Engineer: The target is the aldehyde-activating protein from Dyella japonica.

Target sequence: MPEITKETLRCDCGAIVMKVSGEPVARAVCHCNACRDLYGSSLLMATAWMPEQVEHHGDSAALLDYAHPVRDMHRYSCRRCGELVHGRNRLGMIVIPNARFARHHDGWLPERLMPTMHLFYASRVFDVVDDLPKYLEGWDGPLYT

Starting minibinder sequence: QEPLSDDELKEFRRLFAKIFIRKKKATDEELEALLRLAKRFFEFNDDPEDLEEIRKRIGRAVERRNQ

Analyst: All structures and changes in binding discussed here are predicted, not measured.

Engineer: The first candidate changes the binder by K to P at position 25 and D to S at position 50. K25 sits in a loop with no steady contact, while D50, in helix 3, forms a salt bridge with target R90. How does it fare?

Analyst: It ranks better and becomes the parent, the design that further replacements build on. P25 has no lasting contact, S50 only grazes target R90, and binder R13 gains packing against target G92. Proline may stiffen the loop, but neither replacement can be credited alone.

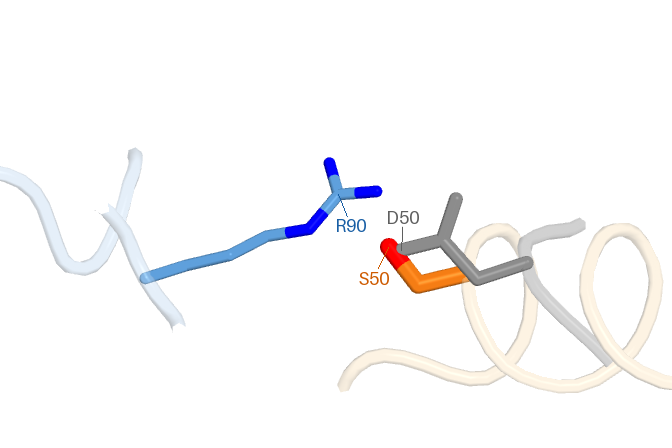
D to S at position 50, with the old side chain in gray, the new one in orange and target R90 in blue. Here and below, any dashes link polar atoms that lie close in one sampled model; the text goes by what most predictions agree on, which may be fewer bonds.

Engineer: What about F to Y at position 12 with E to Y at position 53? F12, in helix 1, rests against target L91, and E53, in helix 3, lies near the similarly charged target E137.

Analyst: That candidate ranks worse, so the parent stays. Y12 still meets target L91, and Y53 hydrogen-bonds to the backbone of target G138. The added hydroxyl at position 12 may suit a leucine neighbour poorly, though either replacement could be responsible.

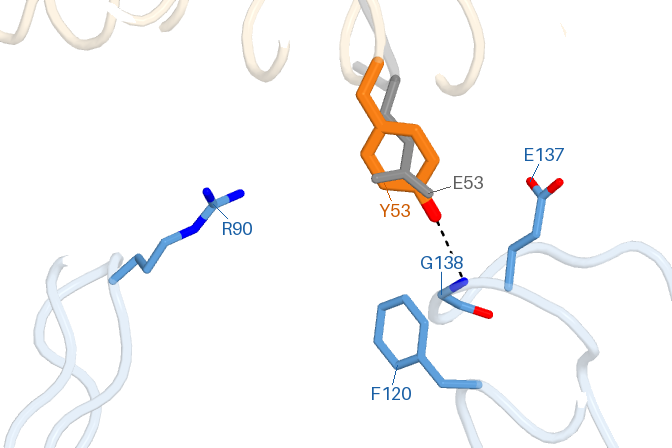
E to Y at position 53, with target R90, F120, E137 and G138.

Engineer: Next is F to T at position 16 with R to N at position 60. F16, in helix 1, packs against target L91 and W139. R60, in helix 3, holds target D140 by a salt bridge and a backbone hydrogen bond.

Analyst: The pair ranks far worse and is dropped. The binder cannot be placed reliably, so its new contacts are unknown. Giving up an aromatic ring and a charge pair together plausibly removes too much of the interface.

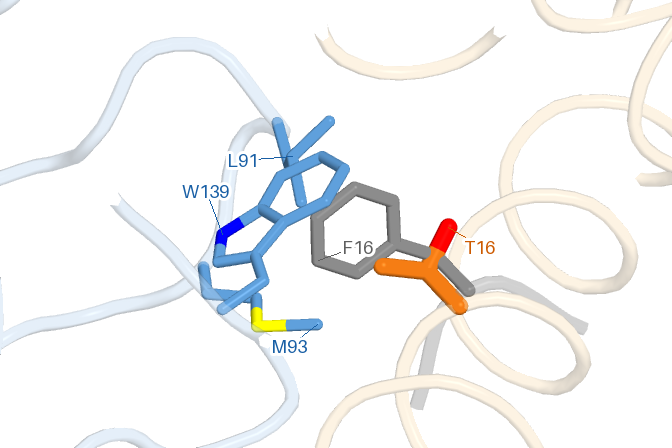
F to T at position 16, with target L91, M93 and W139.

Engineer: And K to E at position 23? This loop lysine lies against target Y135 and D140 and hydrogen-bonds to the backbone of target W139.

Analyst: Binding is predicted to weaken greatly, and K23 stays. E23 loses those contacts and brings a negative charge close to target D140. Binder R57 picks up contacts with target W139, but these apparently cannot offset the loss and the repulsion.

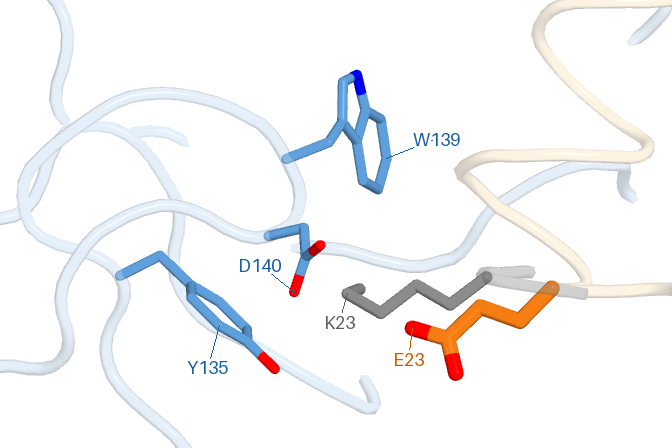
K to E at position 23, with target Y135, W139 and D140.

Engineer: What does E to Y at position 53 do alone, removing the acid near target E137?

Analyst: It ranks about the same and is not kept. Y53 packs against target G138 and W139, with hydrogen bonds to the W139 backbone and to target D140. Elsewhere contacts come and go: binder E49 gains a salt bridge with target R71, for instance, while binder I21 leaves target W139. These may cancel out. The result also points to Y12 as the likely liability in the earlier pair.

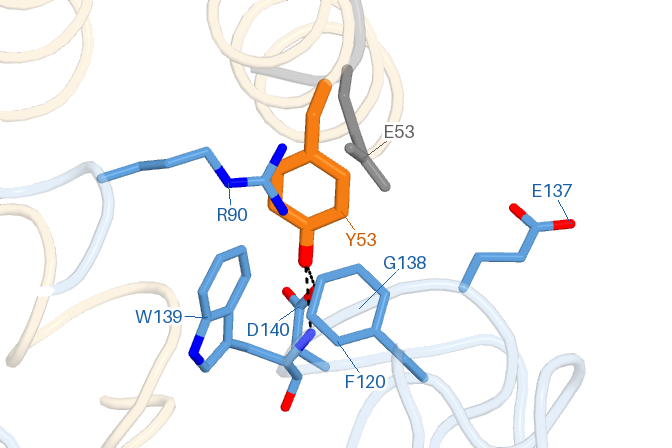
E to Y at position 53, with target E137, G138, W139 and D140.

Engineer: How about N to Y at position 45? N45, in helix 2, only brushes target D72.

Analyst: Predicted binding is essentially unchanged, and the parent stands. Y45 finds no steady partner, so the larger ring seems to add nothing at this edge of the interface.

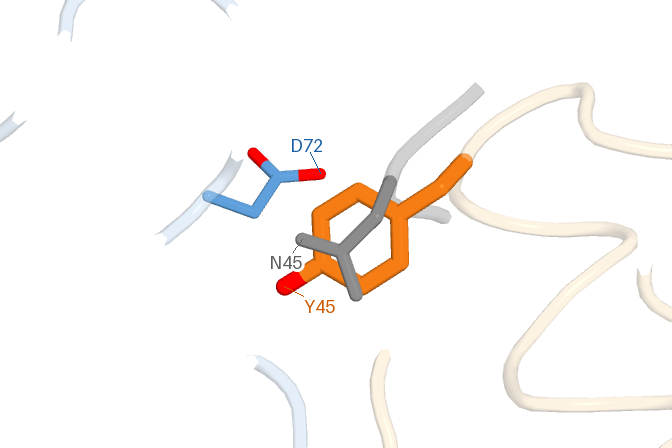
N to Y at position 45, with target D72.

Engineer: Now take F to Y at position 16 with A to L at position 17, both in helix 1. F16 sits against target L91 and W139, and A17 scarcely reaches target V25 and M50.

Analyst: This ranks worse, and neither is retained. Y16 keeps the same partners and L17 packs against target V25, but binder R13 loses its packing against target L91. The hydroxyl may be unwelcome in a nonpolar patch, or the leucine may nudge the helix aside.

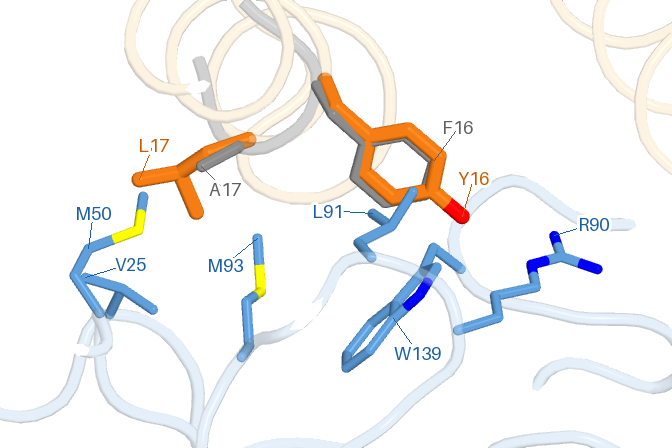
F to Y at position 16 and A to L at position 17, with target V25, M50, L91 and W139.

Engineer: What happens with R to H at position 64? R64, in helix 3, makes a salt bridge with target D140.

Analyst: It is predicted to weaken binding, so R64 remains. H64 makes no stable contact, and binder R60 loses its hydrogen bond to the backbone of target D140. Histidine is probably too short, and too seldom charged, to stand in for arginine.

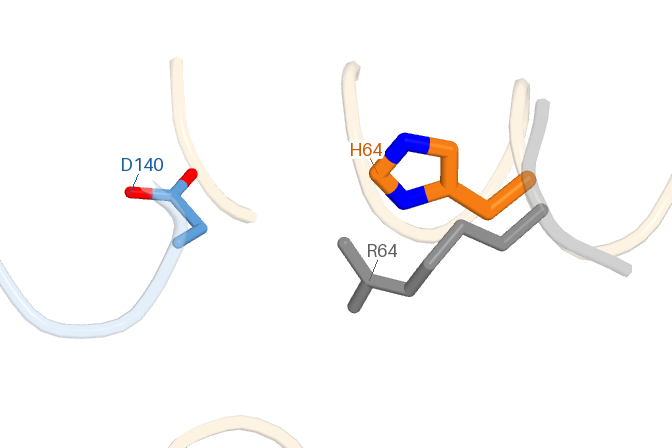
R to H at position 64, with target D140.

Engineer: And R to K at position 60, where arginine engages both the side chain and backbone of target D140?

Analyst: The candidate ranks worse and is set aside. K60 only skims target D140 and G141, and binder K23 stops packing against target Y135. Positive charge alone seems insufficient here; arginine's reach and its broad hydrogen-bonding head likely matter.

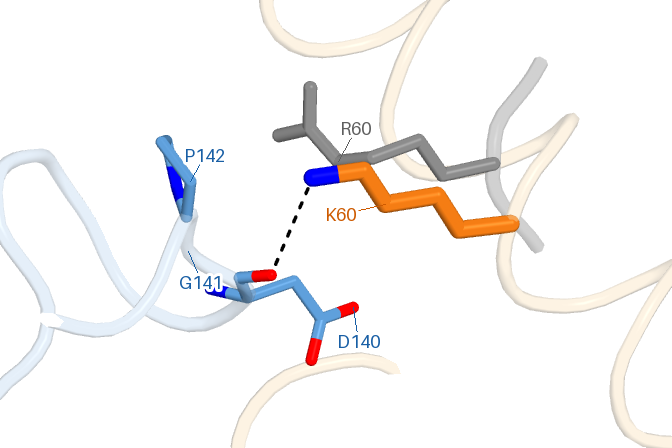
R to K at position 60, with target D140, G141 and P142.

Engineer: Consider I to M at position 21 with F to E at position 42. I21, in helix 1, contacts target A26 and W139, while F42, in helix 2, lightly touches target R90.

Analyst: Together they rank worse, leaving the parent in place. M21 keeps those partners and adds target M93, and E42 has no steady contact. Binder D47 and S50 gain packing against target R71 and R90, respectively, but binder K23 loses its packing against target D140. The contacts do not clearly explain the decline.

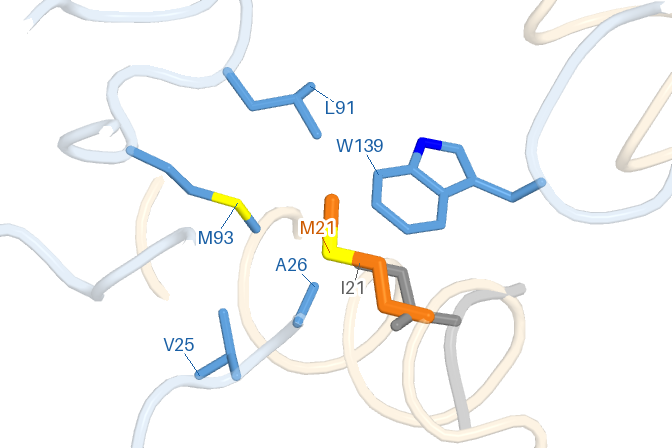
I to M at position 21, with target A26, M93 and W139.

Engineer: What of R to H at position 22 with E to N at position 53? R22, at the end of helix 1, just reaches target V25, and E53 is the acid near target E137.

Analyst: The pair is predicted to strengthen binding and becomes the parent. H22 hydrogen-bonds to the backbone of target V25, while N53 has no lasting contact. The new bond and relief of repulsion may both help, although tyrosine also removed the charge at position 53 with no net gain.

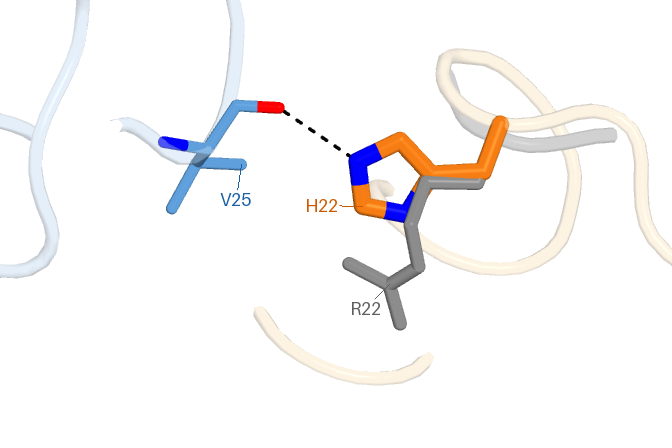
R to H at position 22, with target V25.

Engineer: On this parent, how does F to M at position 16 do, replacing the ring that lies against target L91 and W139?

Analyst: It ranks worse, so F16 is retained. M16 still reaches target L91 but no longer packs against target W139. That suggests a flexible hydrophobic chain cannot match the flat ring's fit against tryptophan.

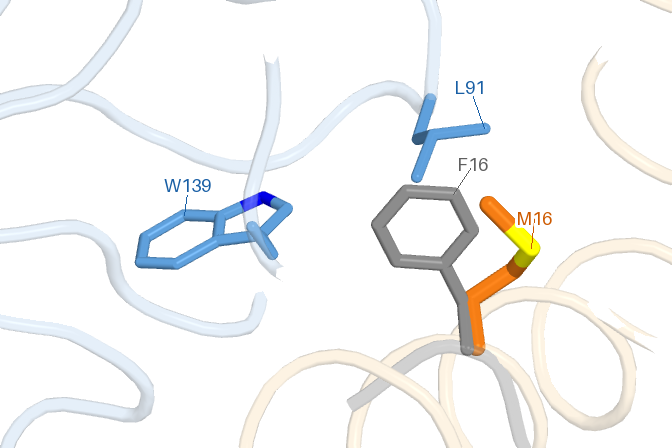
F to M at position 16, with target L91 and W139.

Engineer: Next comes F to L at position 20 with N to E at position 45. In the parent, F20 in helix 1 leans on target D140, and N45 brushes target D72.

Analyst: Predicted binding weakens, and both are discarded. L20 loses steady contact, and E45 forms a salt bridge with target R90 but sits near the acidic target D72. Binder S50 loses a hydrogen bond to target R90, and binder K23 trades its contacts with target Y135 and W139 for a salt bridge with target D140. The missing ring or the new acid could be the cause.

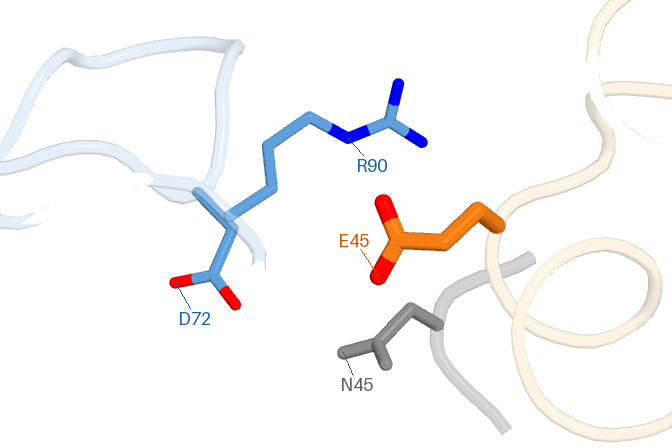
N to E at position 45, with target D72 and R90.

Engineer: And K to R at position 23 with F to H at position 41? K23 contacts target Y135, W139 and D140, and F41, in helix 2, packs against target L91.

Analyst: The ranking is about level, so the parent holds. R23 packs against and hydrogen-bonds to target Y135 and forms a salt bridge with target D140. H41 hydrogen-bonds to the backbone of target R90. Meanwhile, binder R57 lets go of target D140, so the gains and losses may balance.

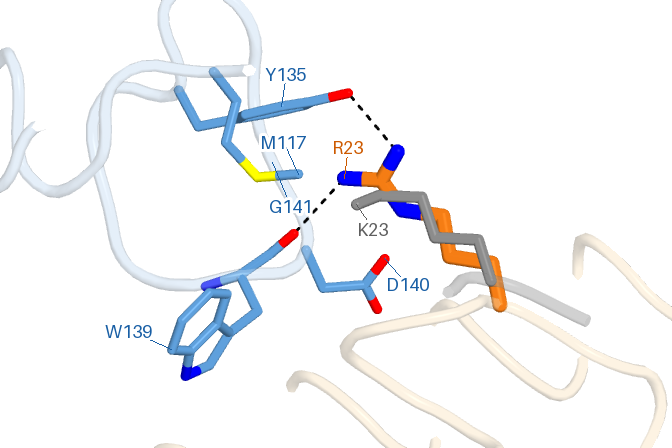
K to R at position 23, with target Y135, W139 and D140.

Engineer: What about N to A at position 45, trimming the side chain that grazes target D72?

Analyst: It makes no appreciable difference and is not carried forward. A45 has no stable contact, and binder R13 is no longer near the similarly charged target R88. Since alanine and tyrosine are both tolerated, N45 probably contributes little.

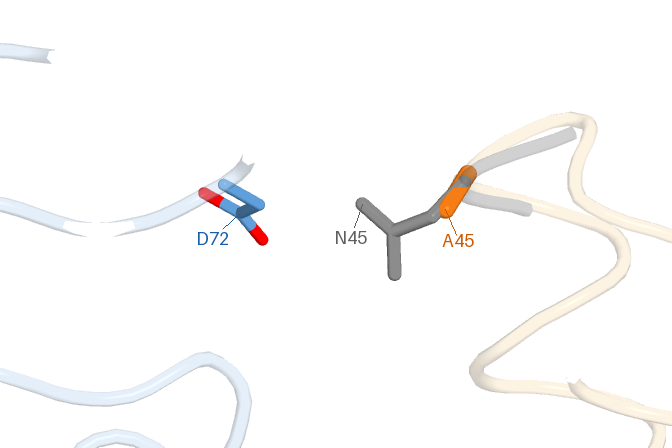
N to A at position 45, with target D72.

Engineer: How does R to G at position 57 fare? R57, in helix 3, packs against target D140 and forms a salt bridge with it.

Analyst: It ranks better and becomes the parent. G57 hardly touches target D140, but binder I21 gains packing against target V25, binder F41 against target R90, and binder E49 forms a salt bridge with target R71. With binder K23, R60 and R64 already around that aspartate, R57 may be redundant, and removing its bulk may let the binder settle differently.

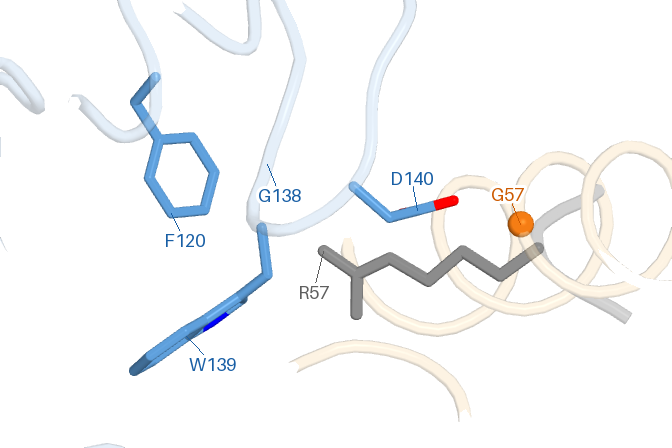
R to G at position 57, with target F120, G138, W139 and D140.

Engineer: And F to H at position 16 with F to L at position 20? F16 rests against target L91 and W139, and F20 against target D140.

Analyst: That candidate ranks worse and is not adopted. H16 keeps the same partners, L20 only skirts target W139 and D140, and binder I21 loses its packing against target V25. A polar ring may suit the nonpolar patch poorly, and leucine may lack reach, but their effects cannot be separated.

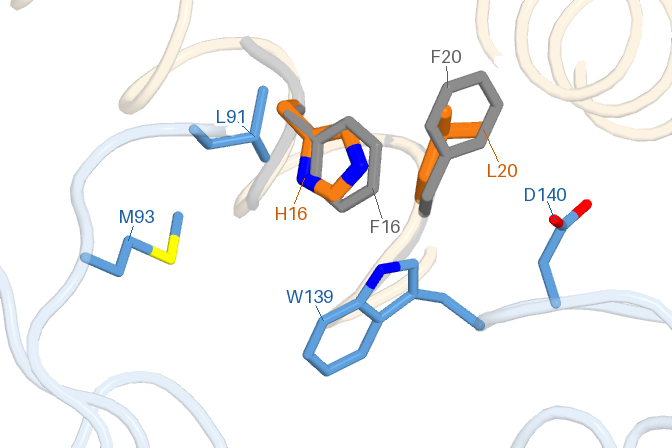
F to H at position 16 and F to L at position 20, with target L91, M93, W139 and D140.

Engineer: Which design is best overall?

Analyst: The one carrying R to H at position 22, K to P at position 25, D to S at position 50, E to N at position 53 and R to G at position 57. It ranks far better than the start, and its interface is predicted with confidence.

Final sequence: QEPLSDDELKEFRRLFAKIFIHKKPATDEELEALLRLAKRFFEFNDDPESLENIRKGIGRAVERRNQ

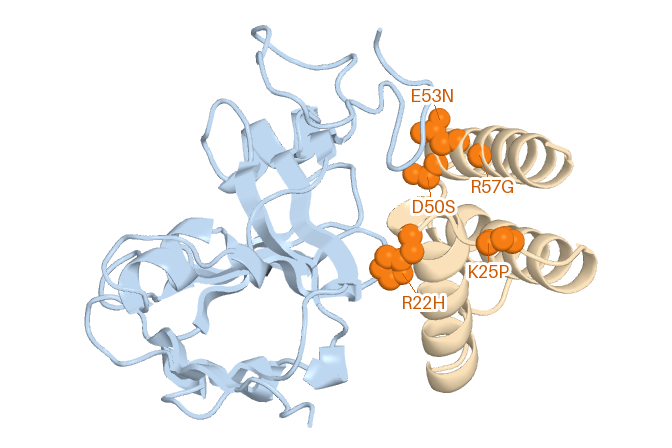
The whole final complex, with the target in pale blue, the binder in pale orange and side chains that differ from the start as orange spheres.

Engineer: So what does this target want from a binder?

Analyst: The predictions favor nonpolar packing around target L91 and W139, supplied by binder F12, F16, I21 and F41, with binder R13 lying against target M50, P51 and L91 to M93. The case for phenylalanine is clearest at position 16. Around target D140, they favor a positive side chain at binder position 23, arginines at 60 and 64, and probably the ring of F20, while glycine is preferred to arginine at 57.

At the edges of the modelled interface, binder H22 hydrogen-bonds to the backbone of target V25 and binder S50 to target R90. Binder D47 and E49 pair with target R71, and binder K56 with target E137.

The predictions disfavor an acid at binder position 23, shorter substitutes for R60 or R64 and, less certainly, more polar rings at 12 and 16. Added contacts do not by themselves improve predicted binding, particularly when they displace existing ones.